The target was the M protein trans-acting positive regulator (MGA) HTH domain-containing protein from Enterococcus.

Target sequence: MKGGEKRFLLFKNLKKMTKEPSILEKSSERQIKLALILGMSDSDCDTLAQQLNITKKTLLSDVVFFNHTYSPIAINIDQYQITSLNIPSDQNLEDLIKQILNHSTNIQILKHIFIE

Starting minibinder: MSLLDILSESDEELLKSMGLTEEKKKRYLKKLDEIEKENPELKDNVEMLKDLVREPEKASYSAILMFRTAIIIVNN

Backbone model:
């Protein structure tokens, strides 16, 4: 009961993010969405581009940036455009999201005001 | 609490978990004013965050998620 409901809420919340104006920098928002979508299951380039409302060219550019920035965590695209997220065994999805968010100026401001 | 737990919360649970008491709102808004004064290039960022702190119930899901994730990062 708990696992199925959590997964449903996660998908619902991802859909909300794609439809709302973002307070995050646009690139950070797309990276979060990529991480969350691919952390749940494999996908493909056409589906991802549609979900993010971007071109495939922009998606491929985002993947290149993602892989350079968060190495050894990587998004893989195979010869059939099947797209997956590879997280080394010493990390997890939460570690990735924290890394992405640490690049956000808004997150750095929030961290500053939370600290006494 | 993990980030996956936060991502699985309902809107109501997530909003409540921000823990924005009137005291914290006042304190955070004061700190945000100081940051804006010292870093005028961040004016747009700071004003957006002030709006989030003032009226979190009107904020977008991504804004609330950002806030909650920052709490997790600081507590780690």

Structures and outcomes were computed, not measured, with each change judged by a model's view of the interface.

The first round made two replacements in the binder's fifth helix, p.Met66Ile and p.Ile73Leu. Met66 had rested against the target's Ile23, Leu24, Asn106 and Ile107, and Ile73 against its Lys111. Predicted binding was essentially unchanged, so the starting design remained the reference, the best design so far. Ile66 kept the hydrophobic partners but lost target Asn106, Leu73 added target Asn102, and binder Leu65 met target Met17. Exchanging similar nonpolar side chains probably preserved most of the packing.

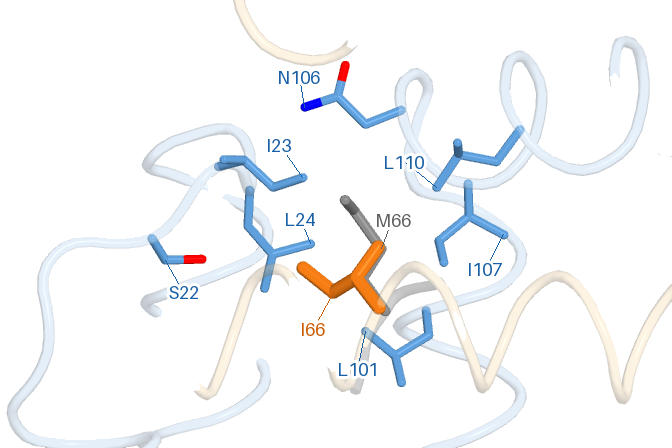
The p.Met66Ile site near target Ile23, Leu24, Asn106 and Ile107, with the old side chain in gray, the new one in orange and target residues in blue. Only one of the repeated predictions is pictured each time, with dashes for its possible hydrogen bonds; the text goes by what most predictions agree on, which may be fewer bonds.

Next, p.Tyr61Ser removed a ring from the beginning of that helix, where it had touched target Lys16 and Met17 alongside a backbone hydrogen bond to Glu20. The model found the variant about as likely to bind as the reference, and it was set aside. Serine retained only the Lys16 contact, suggesting that the others contributed little.

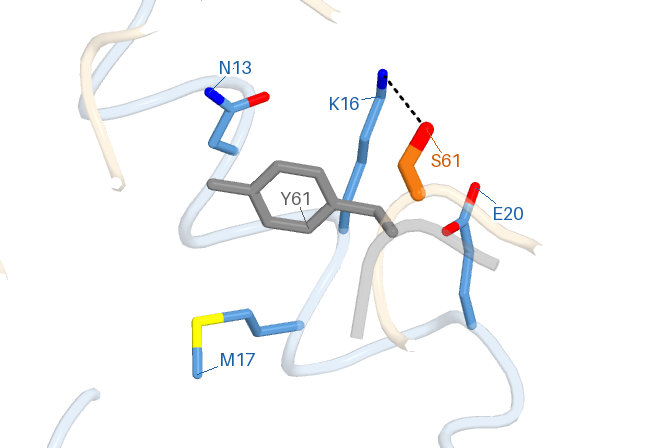
The p.Tyr61Ser site with target Asn13, Lys16, Met17 and Glu20.

Farther along the helix, p.Phe67Thr replaced a phenylalanine lying against target Leu110 and Phe114. Predicted binding stayed about level, and the reference stood. The smaller threonine still reached Phe114 but not Leu110. Binder Leu49 and Ala70 also touched Leu110, which may have cushioned the loss.

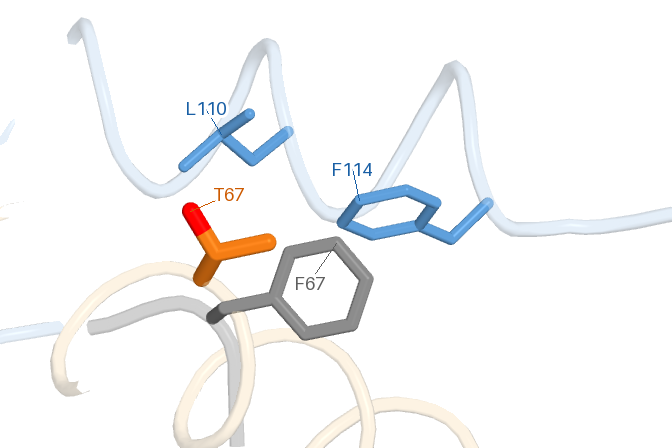
The p.Phe67Thr site beside target Leu110 and Phe114.

The fourth round paired p.Ser8Phe in the first helix with p.Ile71His in the fifth. Ser8 had only grazed target Leu9, while Ile71 had leaned on target Phe114. Together they left predicted binding unchanged, and neither was kept. Phe8 reached the target's Lys6 and Leu10, His71 stayed against Phe114, and some contacts shifted elsewhere. Either the added packing mattered little or the two replacements offset each other.

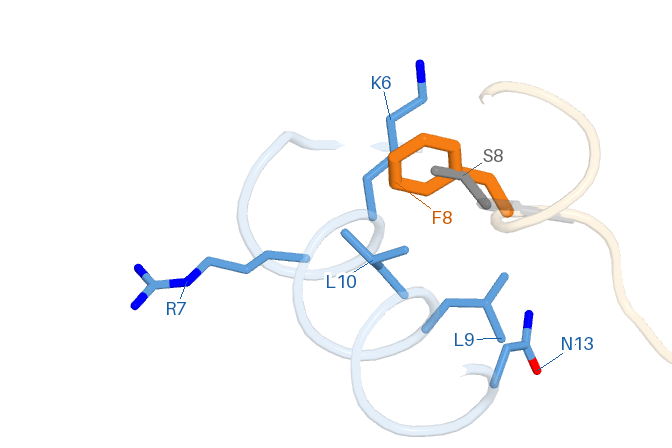
The p.Ser8Phe site near target Lys6, Leu9 and Leu10.

Another pair followed, p.Ser8Tyr and p.Ile73Met, replacing the serine that brushed target Leu9 and the isoleucine beside target Lys111. Predicted binding improved, and this variant became the reference. Tyr8 spread across the target's Lys6, Leu9 and Leu10, while Met73 reached its Lys98 and Leu101 as well as Lys111. Binder Leu65 again met target Met17. The longer side chains plausibly covered more nonpolar surface, which includes the hydrocarbon stems of lysines, but this round could not divide the credit between them.

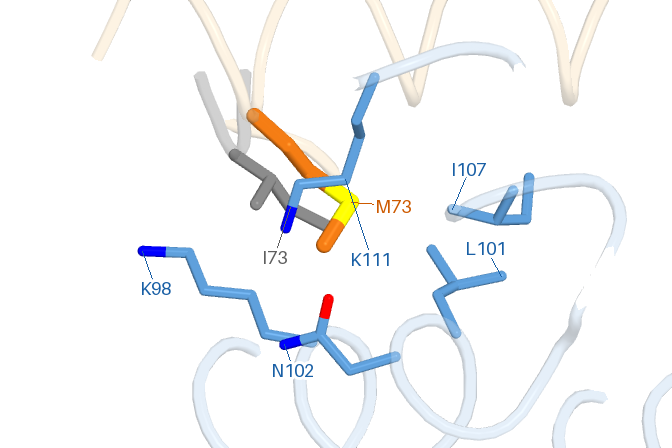
The p.Ile73Met site among target Lys98, Leu101 and Lys111.

With p.Met73His, the methionine spanning target Lys98, Leu101 and Lys111 was changed on its own. The result was expected to be a weaker binder, so methionine stayed. Histidine touched both lysines but missed Leu101. A flexible, nonpolar chain seemed to suit this spot better than a rigid, polar ring.

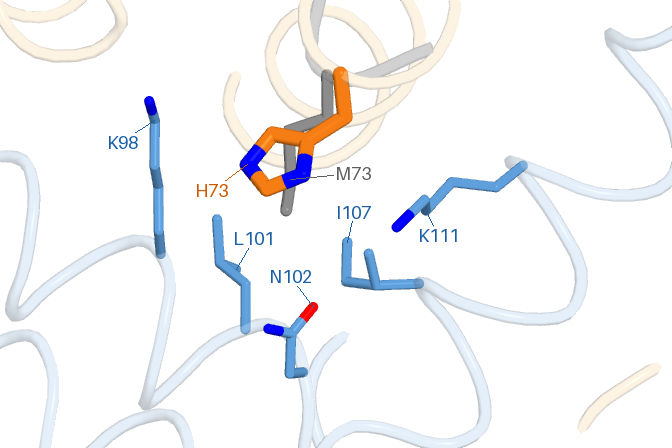
The p.Met73His site among target Lys98, Leu101 and Lys111.

The seventh round tried p.Tyr61Arg, at a tyrosine that now lay against target Asn13, Lys16 and Met17. There was no appreciable change in predicted binding, and tyrosine was retained. Of those partners, arginine kept only Lys16, bringing like charges close together, while both it and binder Ser62 made backbone hydrogen bonds to target Glu20. Those bonds may have offset some repulsion, though the earlier serine result pointed to a simply tolerant position.

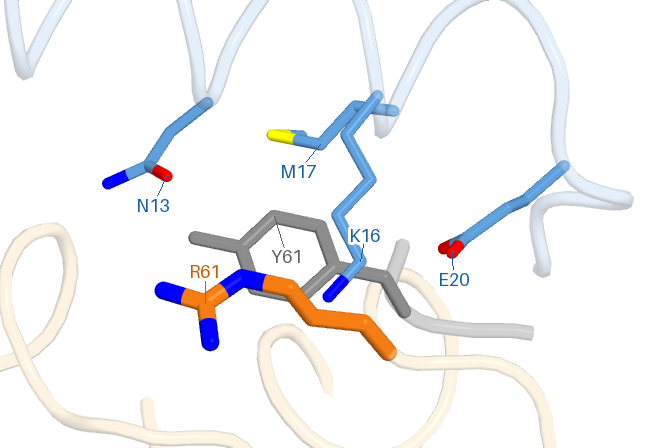
The p.Tyr61Arg site with target Asn13, Lys16, Met17 and Glu20.

Then p.Ile71Gln put a polar amide in place of the fifth-helix isoleucine adjoining target Phe114. By the model, this design was more likely to bind, and it took over as the reference. Glutamine touched the same phenylalanine, so the contacts did not explain the gain. One possibility is that a partly exposed position suited a side chain able to lie against a ring while offering its tip to water.

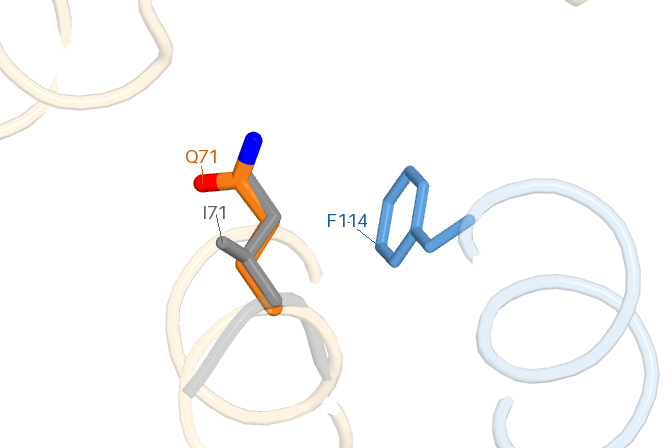
The p.Ile71Gln site beside target Phe114.

The following round combined p.Asp11Ser in the second helix with p.Thr69Ile in the fifth. Asp11 had formed a salt bridge with target Lys16, and Thr69 had contacted target Leu101. Predicted binding held steady, and the pair was not carried forward. Ser11 lost the bridge and only skimmed Lys16, while Ile69 remained against Leu101. The salt bridge may have been dispensable, unless the more hydrophobic isoleucine made up for it.

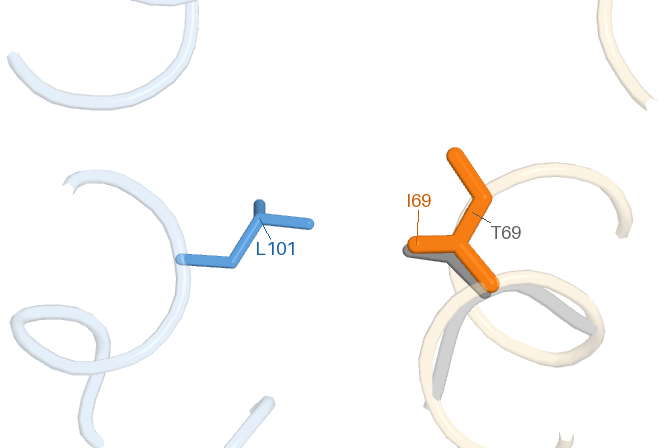
The p.Thr69Ile site beside target Leu101.

In the loop after the binder's first helix, p.Glu9Met replaced a glutamate that had made only glancing contact with target Asn13. The variant was expected to bind about as well as the reference, which stayed in place. Met9 made a backbone hydrogen bond to Asn13. Such a bond needs no particular side chain, so methionine itself probably offered little.

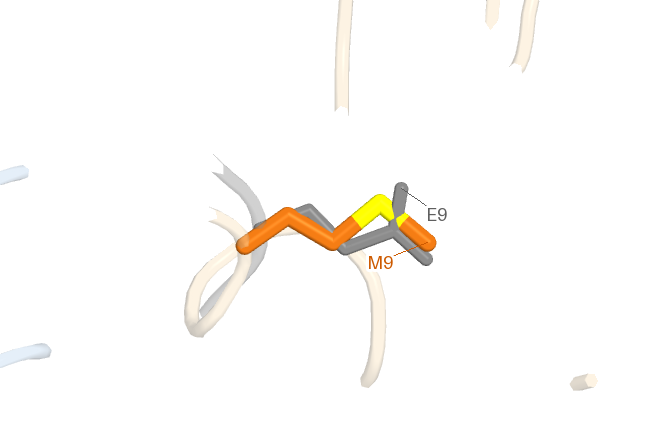
The p.Glu9Met site, with no target residue close enough to be drawn.

The eleventh round brought p.Leu3Lys in the first helix and p.Asn45Thr in the fourth. Leu3 had touched target Glu94 and Lys98, with a backbone hydrogen bond to the former, and Asn45 had hydrogen-bonded to target Asn106. Predicted binding was much the same, and neither replacement was adopted. Lys3 scarcely reached the old partners, and Thr45 touched Asn106 without the hydrogen bond. Among several shifts elsewhere, binder Leu4 picked up target Glu94 and Ile97, which may have compensated.

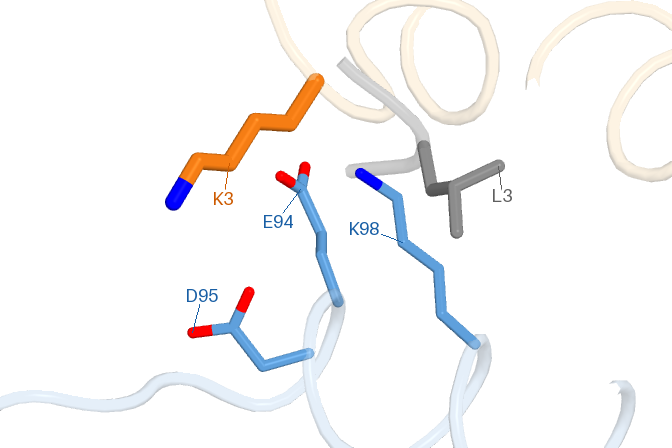
The p.Leu3Lys site near target Glu94, Asp95 and Lys98, with the old binder laid onto the new pose.

Back in the fifth helix, p.Ala63Leu enlarged an alanine that had just reached target Ile23. Predicted binding was reduced, and alanine was kept. Leucine made fuller contact with Ile23, but binder Leu49 and Leu52 both lost theirs, and Leu49 also parted from target Asn106. Although new contacts appeared elsewhere, the larger side chain seemed to have won its place by crowding out its neighbors.

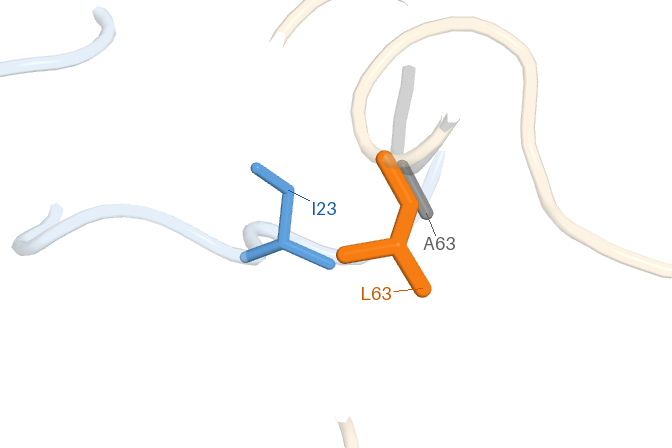
The p.Ala63Leu site beside target Ile23.

The next replacement, p.Leu7Phe, altered a first-helix leucine that had sat against target Leu10 and Leu36 and made a backbone hydrogen bond to Asn13. Predicted binding was far stronger, making this the new reference. Phe7 kept the hydrogen bond and Leu36, gave up Leu10, and reached target Ile32 and Ile97. Nearby, binder Leu3 gained target Ile97 and Leu101, and binder Leu4 gained target Glu94. The ring probably filled a hydrophobic hollow between target helices more completely, helping to seat the binder's first helix.

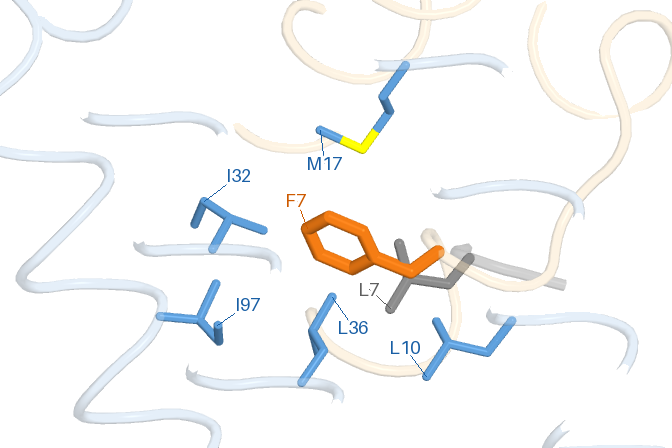
The p.Leu7Phe site among target Leu10, Ile32, Leu36 and Ile97.

At the same position, p.Phe7Asp exchanged the ring contacting target Ile32, Leu36 and Ile97 for a short, charged side chain. The model rated this variant far less likely to bind, and phenylalanine remained. Asp7 touched only target Leu9 and lost the backbone bond to Asn13. The helix also shifted, with binder Leu4 leaving the target's Leu93 and Glu94 for its Lys6 and Leu10. Burying a carboxylate among hydrocarbons is costly, which likely explains the retreat from the hollow.

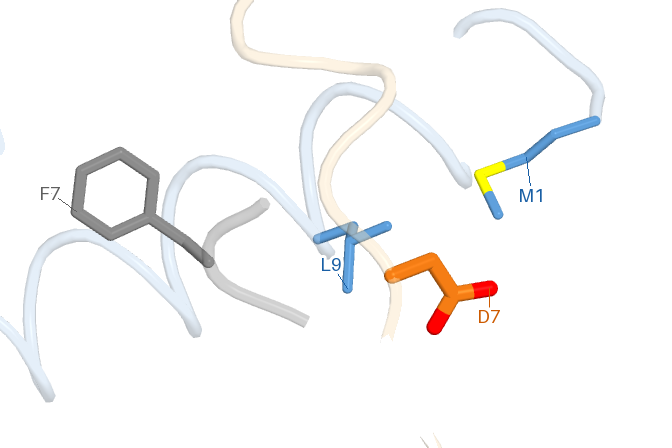
The p.Phe7Asp site near target Met1 and Leu9, with the old binder laid onto the new pose.

In the fifteenth round, p.Phe67Tyr added a hydroxyl to the fifth-helix ring facing target Leu110 and Phe114. Predicted binding was unchanged, as was the reference. Tyrosine preserved both contacts. Taken with the threonine variant, this suggested that the position could accommodate a range of sizes and some polarity.

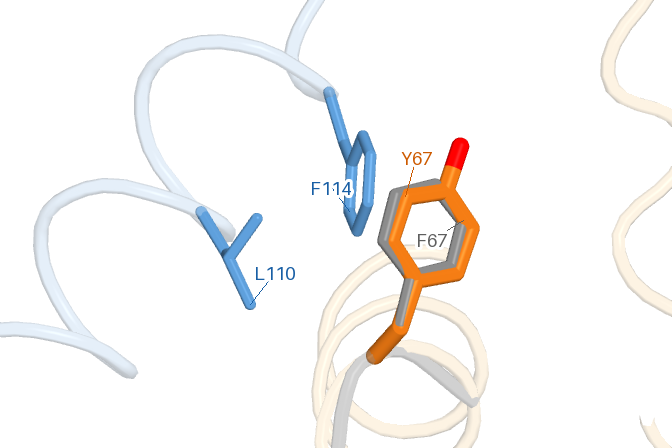
The p.Phe67Tyr site beside target Leu110 and Phe114.

In the binder's third helix, p.Tyr28Gln replaced a tyrosine resting on target Ile113 and Phe114. The design was expected to be neither a stronger nor a weaker binder, and it was not taken forward. Glutamine reached both residues, although binder Arg27 lost its salt bridge to target Glu116. Neither the ring nor that bridge appeared essential.

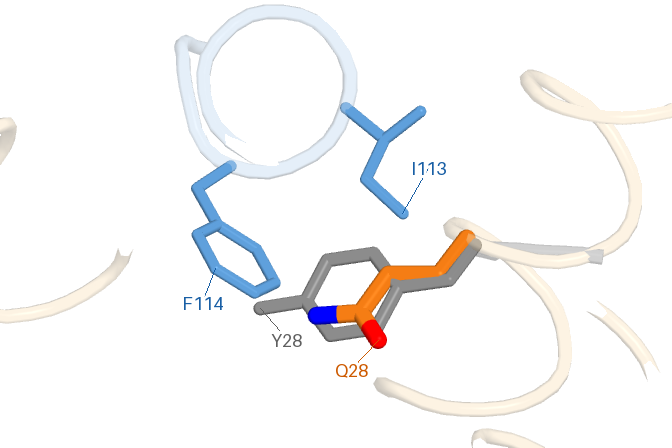
The p.Tyr28Gln site beside target Ile113 and Phe114.

With p.Tyr8Val, a short, branched side chain took the place of the first-helix tyrosine covering target Lys6, Leu9 and Leu10. Predicted binding was weaker, so tyrosine stayed. Valine held both leucines but fell short of Lys6. Its lesser reach, perhaps together with its lower preference for helices, may account for the decline.

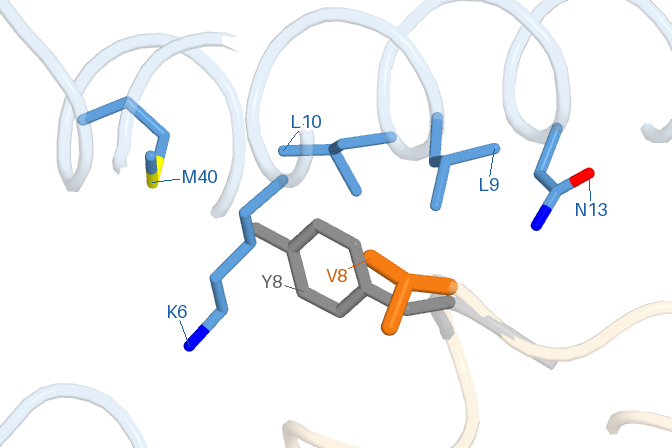
The p.Tyr8Val site near target Lys6, Leu9 and Leu10.

The best design of the series was the one from the thirteenth round, carrying p.Leu7Phe, p.Ser8Tyr, p.Ile71Gln and p.Ile73Met. It was expected to be a far stronger binder than the starting design, and its interface was modelled with confidence.

Final design: MSLLDIFYESDEELLKSMGLTEEKKKRYLKKLDEIEKENPELKDNVEMLKDLVREPEKASYSAILMFRTAQIMVNN

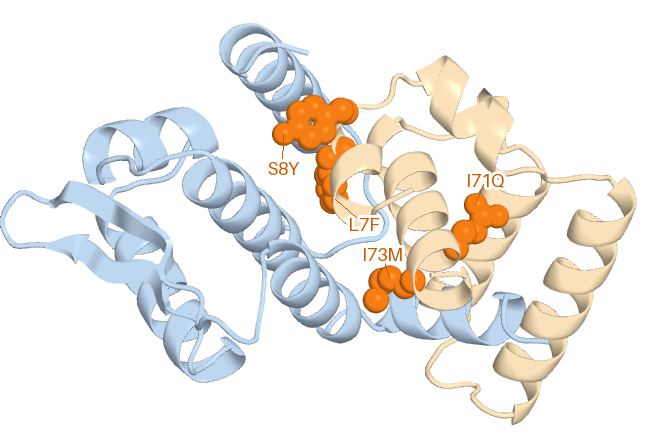
The whole final complex, with the target in pale blue, the binder in pale orange and the side chains that differ from the start as orange spheres.

Against this target, the predictions favored well-fitted nonpolar contact. Binder position 7 mattered most among those tested: phenylalanine reaching target Ile32, Leu36 and Ile97 was far preferable to leucine or aspartate. Position 8 did best with a large ring, tyrosine, across the target's Lys6, Leu9 and Leu10, and position 73 with a flexible methionine extending to its Leu101. At position 71, beside target Phe114, glutamine was preferred to isoleucine for reasons the contacts left open.

Binder positions 9, 28, 61 and 67 tolerated the alternatives tried, and salt bridges to target Lys16 and Glu116 were lost in variants with no net predicted cost. The predictions argued against a buried negative charge at position 7, a short branched residue at 8, a polar ring at 73, and extra bulk at 63, where alanine appeared to leave its neighbors room to reach target Ile23.